The target is endoribonuclease L-PSP from Actinomycetes.

Target sequence: MATLQSFSFDVPAEQVFGYSQAVKVGETIYVAGQLSHDEDGNFLHADDFEAQAKQTFANLDKVLAHFGATRKQIVQDTVFVVNLSEHVDALAASHVEYFGDHRPATTGLSVDGLVFPGQLFEINVVVDMRLDA

Starting nanobody, numbered sequentially along the chain: EVQLVESGGGLVQAGGSLRLSCVASGITSDFNYAAWYRQPPGNERDWVATIPGSVTNYADSVKGRFTVSRDNAKNTLYLQMNSLEPEDTATYYCWDLPASIWGQGTLVTVSS

Predicted starting complex, target first:
Amino acid sequence: MATLQSFSFDVPAEQVFGYSQAVKVGETIYVAGQLSHDEDGNFLHADDFEAQAKQTFANLDKVLAHFGATRKQIVQDTVFVVNLSEHVDALAASHVEYFGDHRPATTGLSVDGLVFPGQLFEINVVVDMRLDA
Amino acid sequence: EVQLVESGGGLVQAGGSLRLSCVASGITSDFNYAAWYRQPPGNERDWVATIPGSVTNYADSVKGRFTVSRDNAKNTLYLQMNSLEPEDTATYYCWDLPASIWGQGTLVTVSS
């Protein structure tokens, strides 16, 4: 029987909307949509895709580190981009920079908006810790 | 440009009451996705009340004593604090989704 293990940054959005940053069940970690906030939960880099992506991936790394997981163990990611056609080149560059030669199963979506004003980018991932680090 | 400014803190005796205000400037907010937090001296910030829409949830330690209200015409969120206890001593902060930032906080000191 797998047990449930959760992780939170303890930022206000988690309390207001009632969610965890990640949930681990057995060897699988389901990571909630990561976005561009600082350690206090302030939203950063409104309307600046490249800076948001950098901050968002840094926050994803914090979630991975909590569980002792690595980027190479990400099997699936979904990226949500406001007005994706305007940001395709920047998204591709940021995604390649983050994953290097690792190739998760990726879906990219254009959306009308995300939760914070000026937010352009969000990514969720699924991690399988049975994979080599 | 966008700011949240808390006010209404001060020194009060145990059993007393205070009303805190949080004013948004640079934006208009209905405070439909908002929160009150507090940070006791030497401790981490923790939630007091959350507003995940039109319903307000309260931390167990303040339930029945604290009440959230709004005056949208004044772009203001309120925290009414009754039956104050020394354990309520803290800097109080508001958070509001459209503002996407913390305010500066207002200090509440409850003396025994």
């Amino acid at each position: 029987m797998a047990t449930l293990q959760s992780f939170s940054f303890d930022v206000p959005a988690e309390q207001v909307f009632g969610y965890s940053q990640a949930v681990k069940v057995g060897e699988t970690i389901y990571v909630a949509g990561q976005l561009s906030h600082d350690e206090d939960g302030n939203f950063l880099h409104a309307d600046d895709f490249e800076a948001q992506a950098k901050q968002t991936f840094a926050n994803l790394d914090k979630v991975l580190a909590h569980f002792g997981a690595t980027r190479k163990q990400i099997v699936q990611d979904t990226v949500f981009v406001v007005n994706l056609s305007e940001h395709v080149d920047a998204l591709a560059a940021s995604h390649v920079e983050y994953f290097g030669d690792h190739r998760p199963a990726t879906t990219g979506l254009s959306v009308d908006g995300l939760v914070f004003p000026g937010q352009l980018f969000e990514i969720n991932v699924v991690v399988d810790m049975r994979l080599d680090a | 440009e966008v700011q949240l400014v808390e006010s209404g803190g001060g020194l009060v005796q145990a059993g007393g009451s205070l009303r805190l205000s949080c004013v948004a400037s640079g934006i208009t907010s209905d405070f439909n996705y908002a929160a009150w937090y507090r940070q006791p001296p030497g401790n981490e910030r923790d939630w007091v009340a959350t507003i995940p829409g039109s319903v307000t949830n309260y931390a167990d330690s303040v339930k029945g004593r604290f009440t959230v209200s709004r005056d949208n015409a004044k772009n203001t969120l309120y925290l009414q604090m009754n039956s104050l206890e020394p354990e309520d001593t803290a800097t109080y902060y508001c958070w509001d989704l459209p503002a996407s930032i913390w305010g500066q906080g207002t200090l509440v000191t409850v003396s025994s």

All structures and effects described here come from computational prediction, and none has been confirmed by experiment.

The first candidate carries P98K in CDR3, where the proline only grazes target P117. All told, the variant is predicted to bind more strongly, and it becomes the parent. K98 also just brushes P117, but binder R45 gains a salt bridge to target D40, while binder P52 loosens against target V16. The benefit seems indirect: removing a rigid proline may let the loop settle differently.

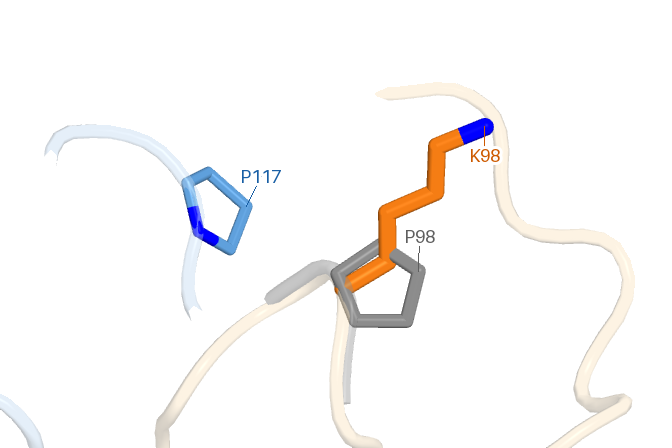
P98K beside target P117, with the old side chain gray, the new one orange and target residues blue. The close-ups each come from a single predicted structure, whose polar contacts are dashed; only those that persist from model to model count as bonds in the text.

T50H replaces a CDR2 threonine that rests against Q15 and V16 of a target helix. The predicted outcome is a large loss of engagement. H50 reaches the same residues, but the R45 salt bridge disappears, along with binder W47's contact with target Q15. The bulkier ring probably displaces the helix.

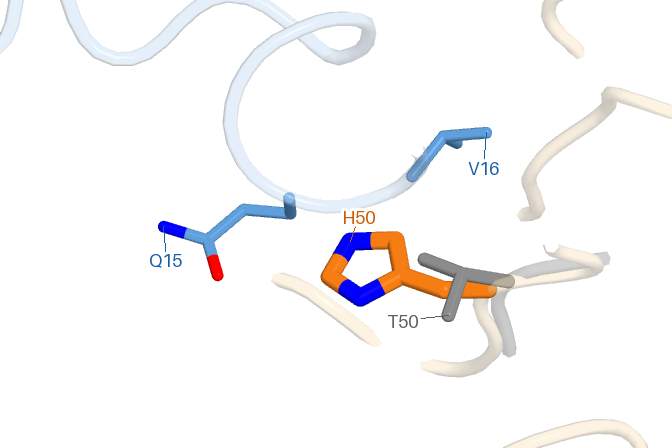
T50H with target Q15 and V16.

A34F and K98I change a CDR1 alanine at the edge of target V16 and the lysine near target P117. In the prediction, this binder falls far short of the parent. It has no reliable pose, so neither substitution can be singled out, though a phenyl ring may not fit in an alanine's space.

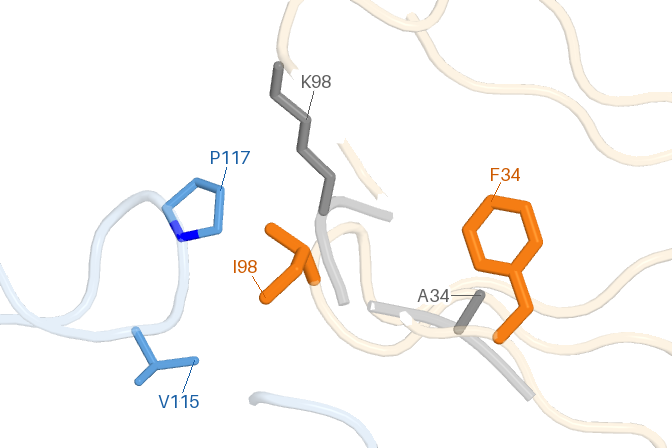
K98I and A34F, with target V115 and P117.

T50L and P52L put leucines into CDR2, where T50 meets target Q15 and V16 and P52 skims V16. The variant is modelled as a much worse binder than the parent. Its placement is uncertain. As with T50H, added bulk facing the helix is a plausible cause.

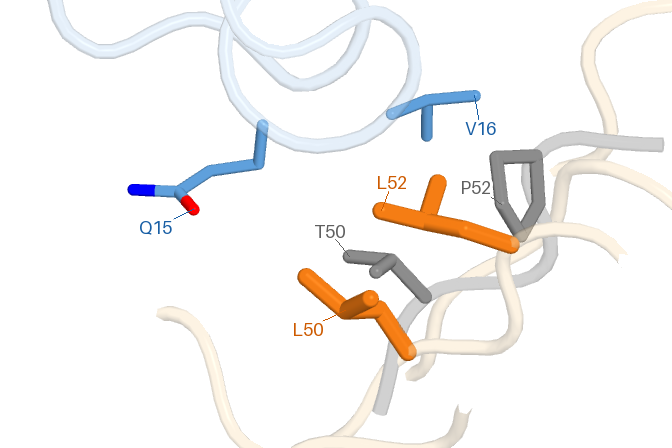
T50L and P52L with target Q15 and V16.

L97F and K98H alter neighbouring CDR3 residues. The leucine nestles against target F17, V115 and F116, and the lysine lies at the fringe of target P117. Against the parent, the pair likely loses on binding by a wide margin. F97 keeps all three partners, H98 makes no stable contact, and binder W95 comes away from target F116. The larger ring at 97 may crowd this hydrophobic cluster.

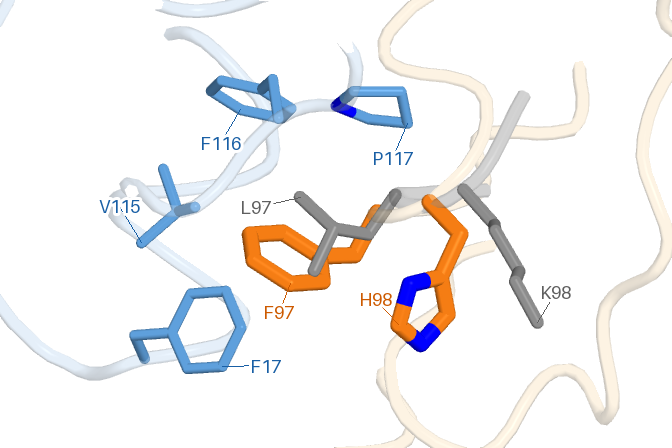
L97F and K98H with target F17, V115, F116 and P117.

S100F replaces a CDR3 serine that lies against target F116 and shares a backbone-to-backbone hydrogen bond with target F43. The substitution is a large predicted loss for binding. No dependable pose emerges. Backbone pairing requires close approach, which a phenyl ring may prevent even with aromatic target residues nearby.

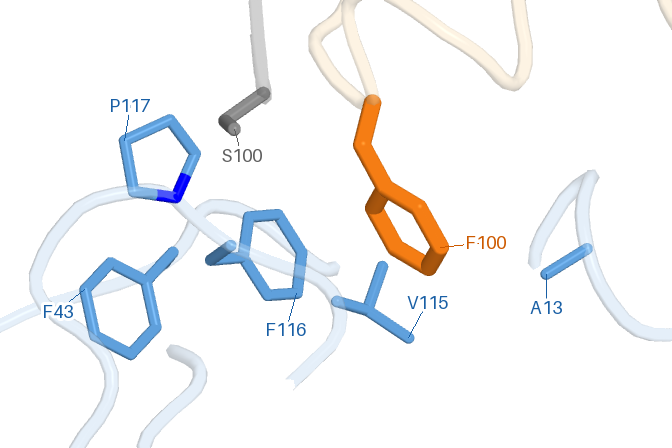
S100F with target A13, F43, V115, F116 and P117.

K98F and I101N change two CDR3 residues that lightly touch target P117 and N42, respectively. Overall, the variant is expected to bind more weakly. F98 does settle onto P117, and binder P52 regains target V16. However, binder Y33 leaves V16, W95 leaves target F116, and S100 loses its hydrogen bond to target F43. The new packing seems to come at the expense of more useful contacts.

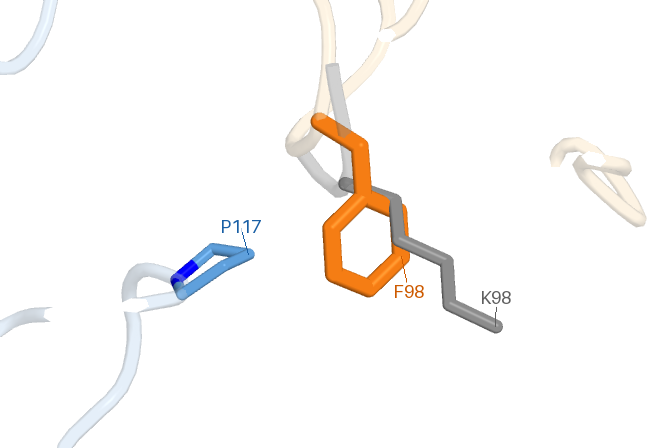
K98F beside target P117.

W95I is paired with K98F. The CDR3 tryptophan spans target P12, A13, V16 and F116, whereas the lysine hardly reaches P117. The computed result for engagement is a steep loss. The complex cannot be placed with confidence. Isoleucine probably cannot bridge helix and loop as the broad indole does, although K98F may share the blame.

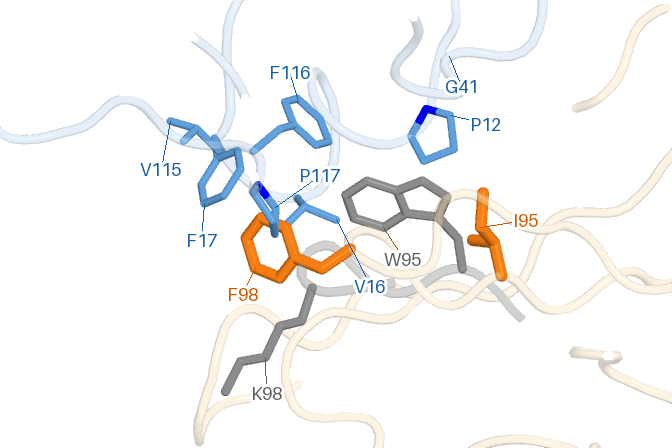
W95I and K98F with target P12, V16, F17, G41, V115, F116 and P117.

P52S and I101Q replace residues in marginal contact with target V16 and N42, respectively. This binder is predicted to outbind the parent, and both substitutions carry forward. S52 sits against V16 and hydrogen-bonds to its backbone, while Q101 remains peripheral and binder S100 eases off target F116. Unlike proline, serine can donate a hydrogen bond, an attractive explanation that the paired change does not prove.

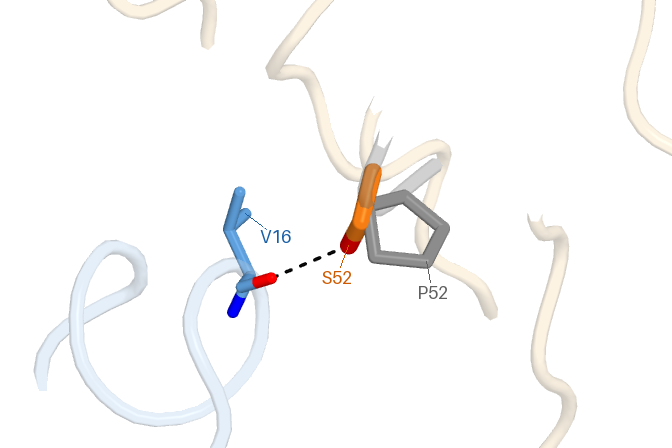
P52S beside target V16.

D30N changes a CDR1 residue with no lasting target contact, and Q101I restores isoleucine at the edge of target N42. The variant comes out as a worse predicted binder than the parent. N30 stays off the target and I101 still only brushes N42, so the contacts offer no explanation.

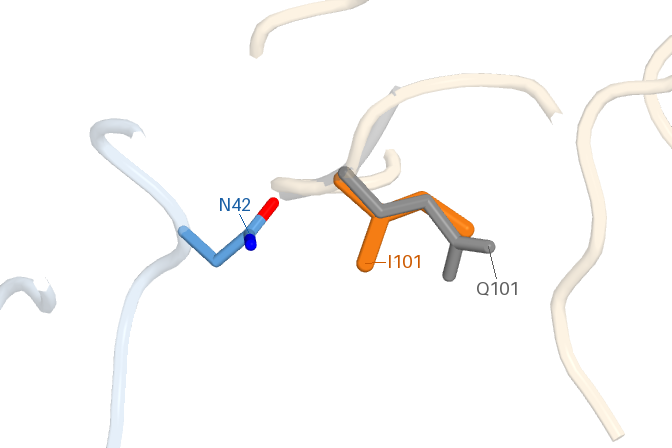
Q101I beside target N42.

Y33V and W95I shrink two aromatics: the CDR1 tyrosine on target V16 and F17, and the tryptophan across target P12, A13, V16 and F116. The parent likely wins on binding, and by a long way. The candidate has no trustworthy pose. Stripping both rings presumably leaves too little surface to cover the helix's hydrophobic face.

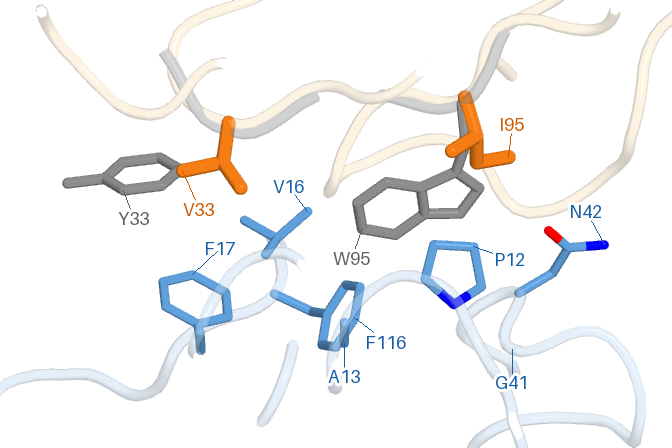
W95I and Y33V, laid onto the earlier design's pose, with target P12, A13, V16, F17, G41, N42 and F116.

A34T and S52I flank target V16, which the alanine grazes and the serine holds through packing and a backbone hydrogen bond. Together they are a major loss for modelled binding. T34 remains marginal, and I52 touches V16 without the hydrogen bond. Binder T50 loses target Q15, though S100 recovers target F116. Hydrophobic bulk at 52 appears a poor trade for the hydroxyl.

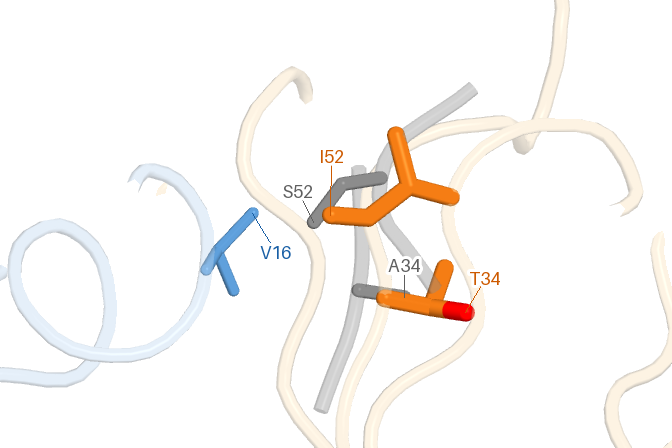
S52I and A34T with target V16.

S52H and S100L enlarge two serines, one bonded to the backbone of target V16, the other loosely bordering target N42, F43, F116 and P117. On balance, the variant is predicted to bind far more weakly. Its position on the target is unresolved. Either substitution could be responsible, since both sites seem short of room.

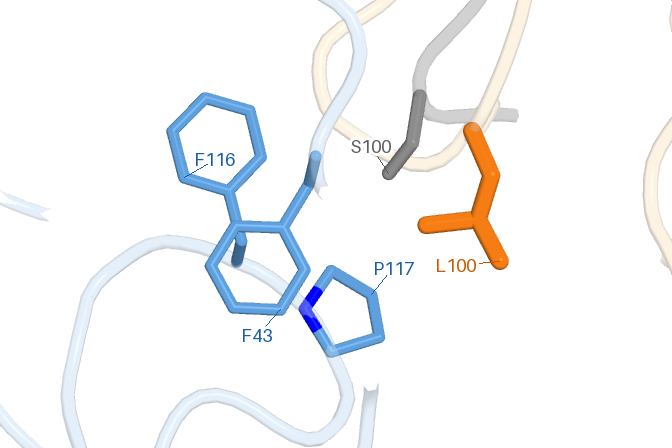
S100L with target F43, F116 and P117.

L97F returns with S100Q, changing the leucine against target F17, V115 and F116 and the serine beside the target's F43 loop. The expected effect on engagement is a heavy loss. F97 retains its partners and Q100 reaches F116, but binder W95 loses F116 and binder W102 loses its hydrogen bond to the backbone of target D40. Extra volume around F116 may push the neighbouring contacts apart.

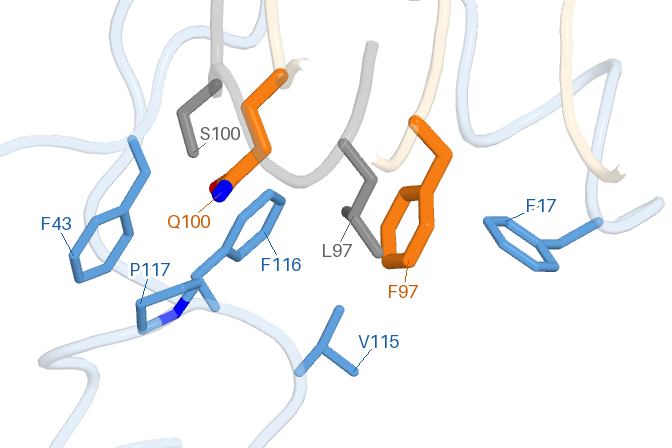
L97F and S100Q with target F17, F43, V115, F116 and P117.

T28D changes a CDR1 threonine with no consistent target contact, and Q101A trims the glutamine that skims target N42. This binder outperforms the parent in the prediction and takes its place, with both substitutions. D28 stays off the target, while the A101 backbone hydrogen-bonds to N42. Binder W95 also bonds to N42, giving up target V16, and S100 bonds to the backbone of target F43. The small alanine plausibly lets the two loops close up, though an effect of D28 cannot be excluded.

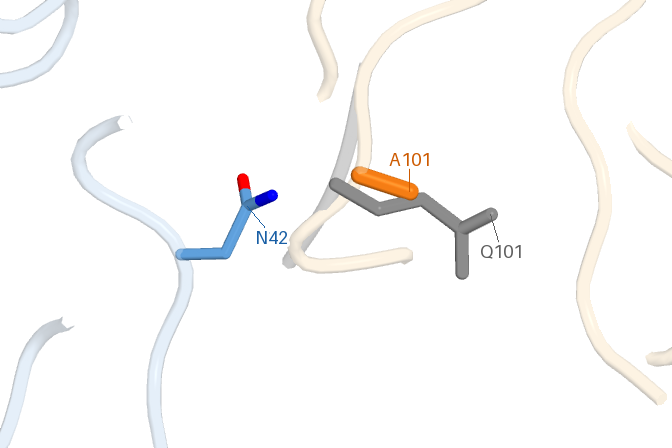
Q101A beside target N42.

Y33W and S100F replace the tyrosine on target V16 and F17 and the serine bonded to the backbone of target F43. The variant is computed to be a far poorer binder than the parent. It finds no convincing pose. S100F was already damaging alone, so this says little about tryptophan at 33.

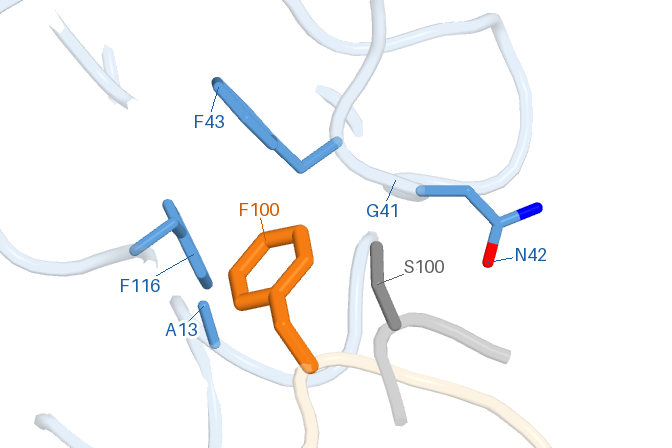
S100F with target A13, G41, N42, F43 and F116.

The best design carries T28D, P52S, P98K and I101A, the last by way of glutamine. It is predicted to bind far better than the starting nanobody, and its interface is modelled with confidence.

Final sequence: EVQLVESGGGLVQAGGSLRLSCVASGIDSDFNYAAWYRQPPGNERDWVATISGSVTNYADSVKGRFTVSRDNAKNTLYLQMNSLEPEDTATYYCWDLKASAWGQGTLVTVSS

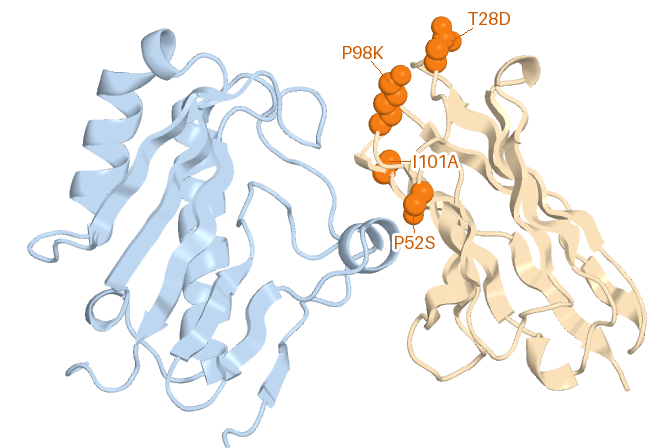
The whole final complex, with the target pale blue, the binder pale orange and side chains that differ from the start as orange spheres.

The predictions favor a binder that covers the target's P12–F17 helix and nearby V115 and F116 with hydrophobic side chains. Binder Y33 lies on target V16 and F17, W95 spans P12, A13 and F116, and L97 fits against F17, V115 and F116. Large aromatics at 33 and 95 and leucine at 97 look worth keeping, although each was changed only alongside another residue. From the framework, Y37 and W102 meet target P12, and W47 meets Q15.

Around this core, the models prefer small side chains and close polar contacts. In CDR2, threonine at 50 and serine at 52 suit the helix, with the serine bonding to the backbone of target V16. Along the target's D40–F43 loop, binder R45 supplies a positive charge for D40, W102 bonds to the D40 backbone, W95 and A101 bond to N42, and S100 bonds to the F43 backbone. At binder position 98, lysine is favored over proline despite making little contact.

The main thing to avoid is added bulk at binder positions 50 and 100, where single substitutions sharply lower predicted binding, and probably also at 34, 52 and 97. In these models, extra hydrophobic contact does not pay when it comes with the loss of hydrogen bonds to the target's backbone.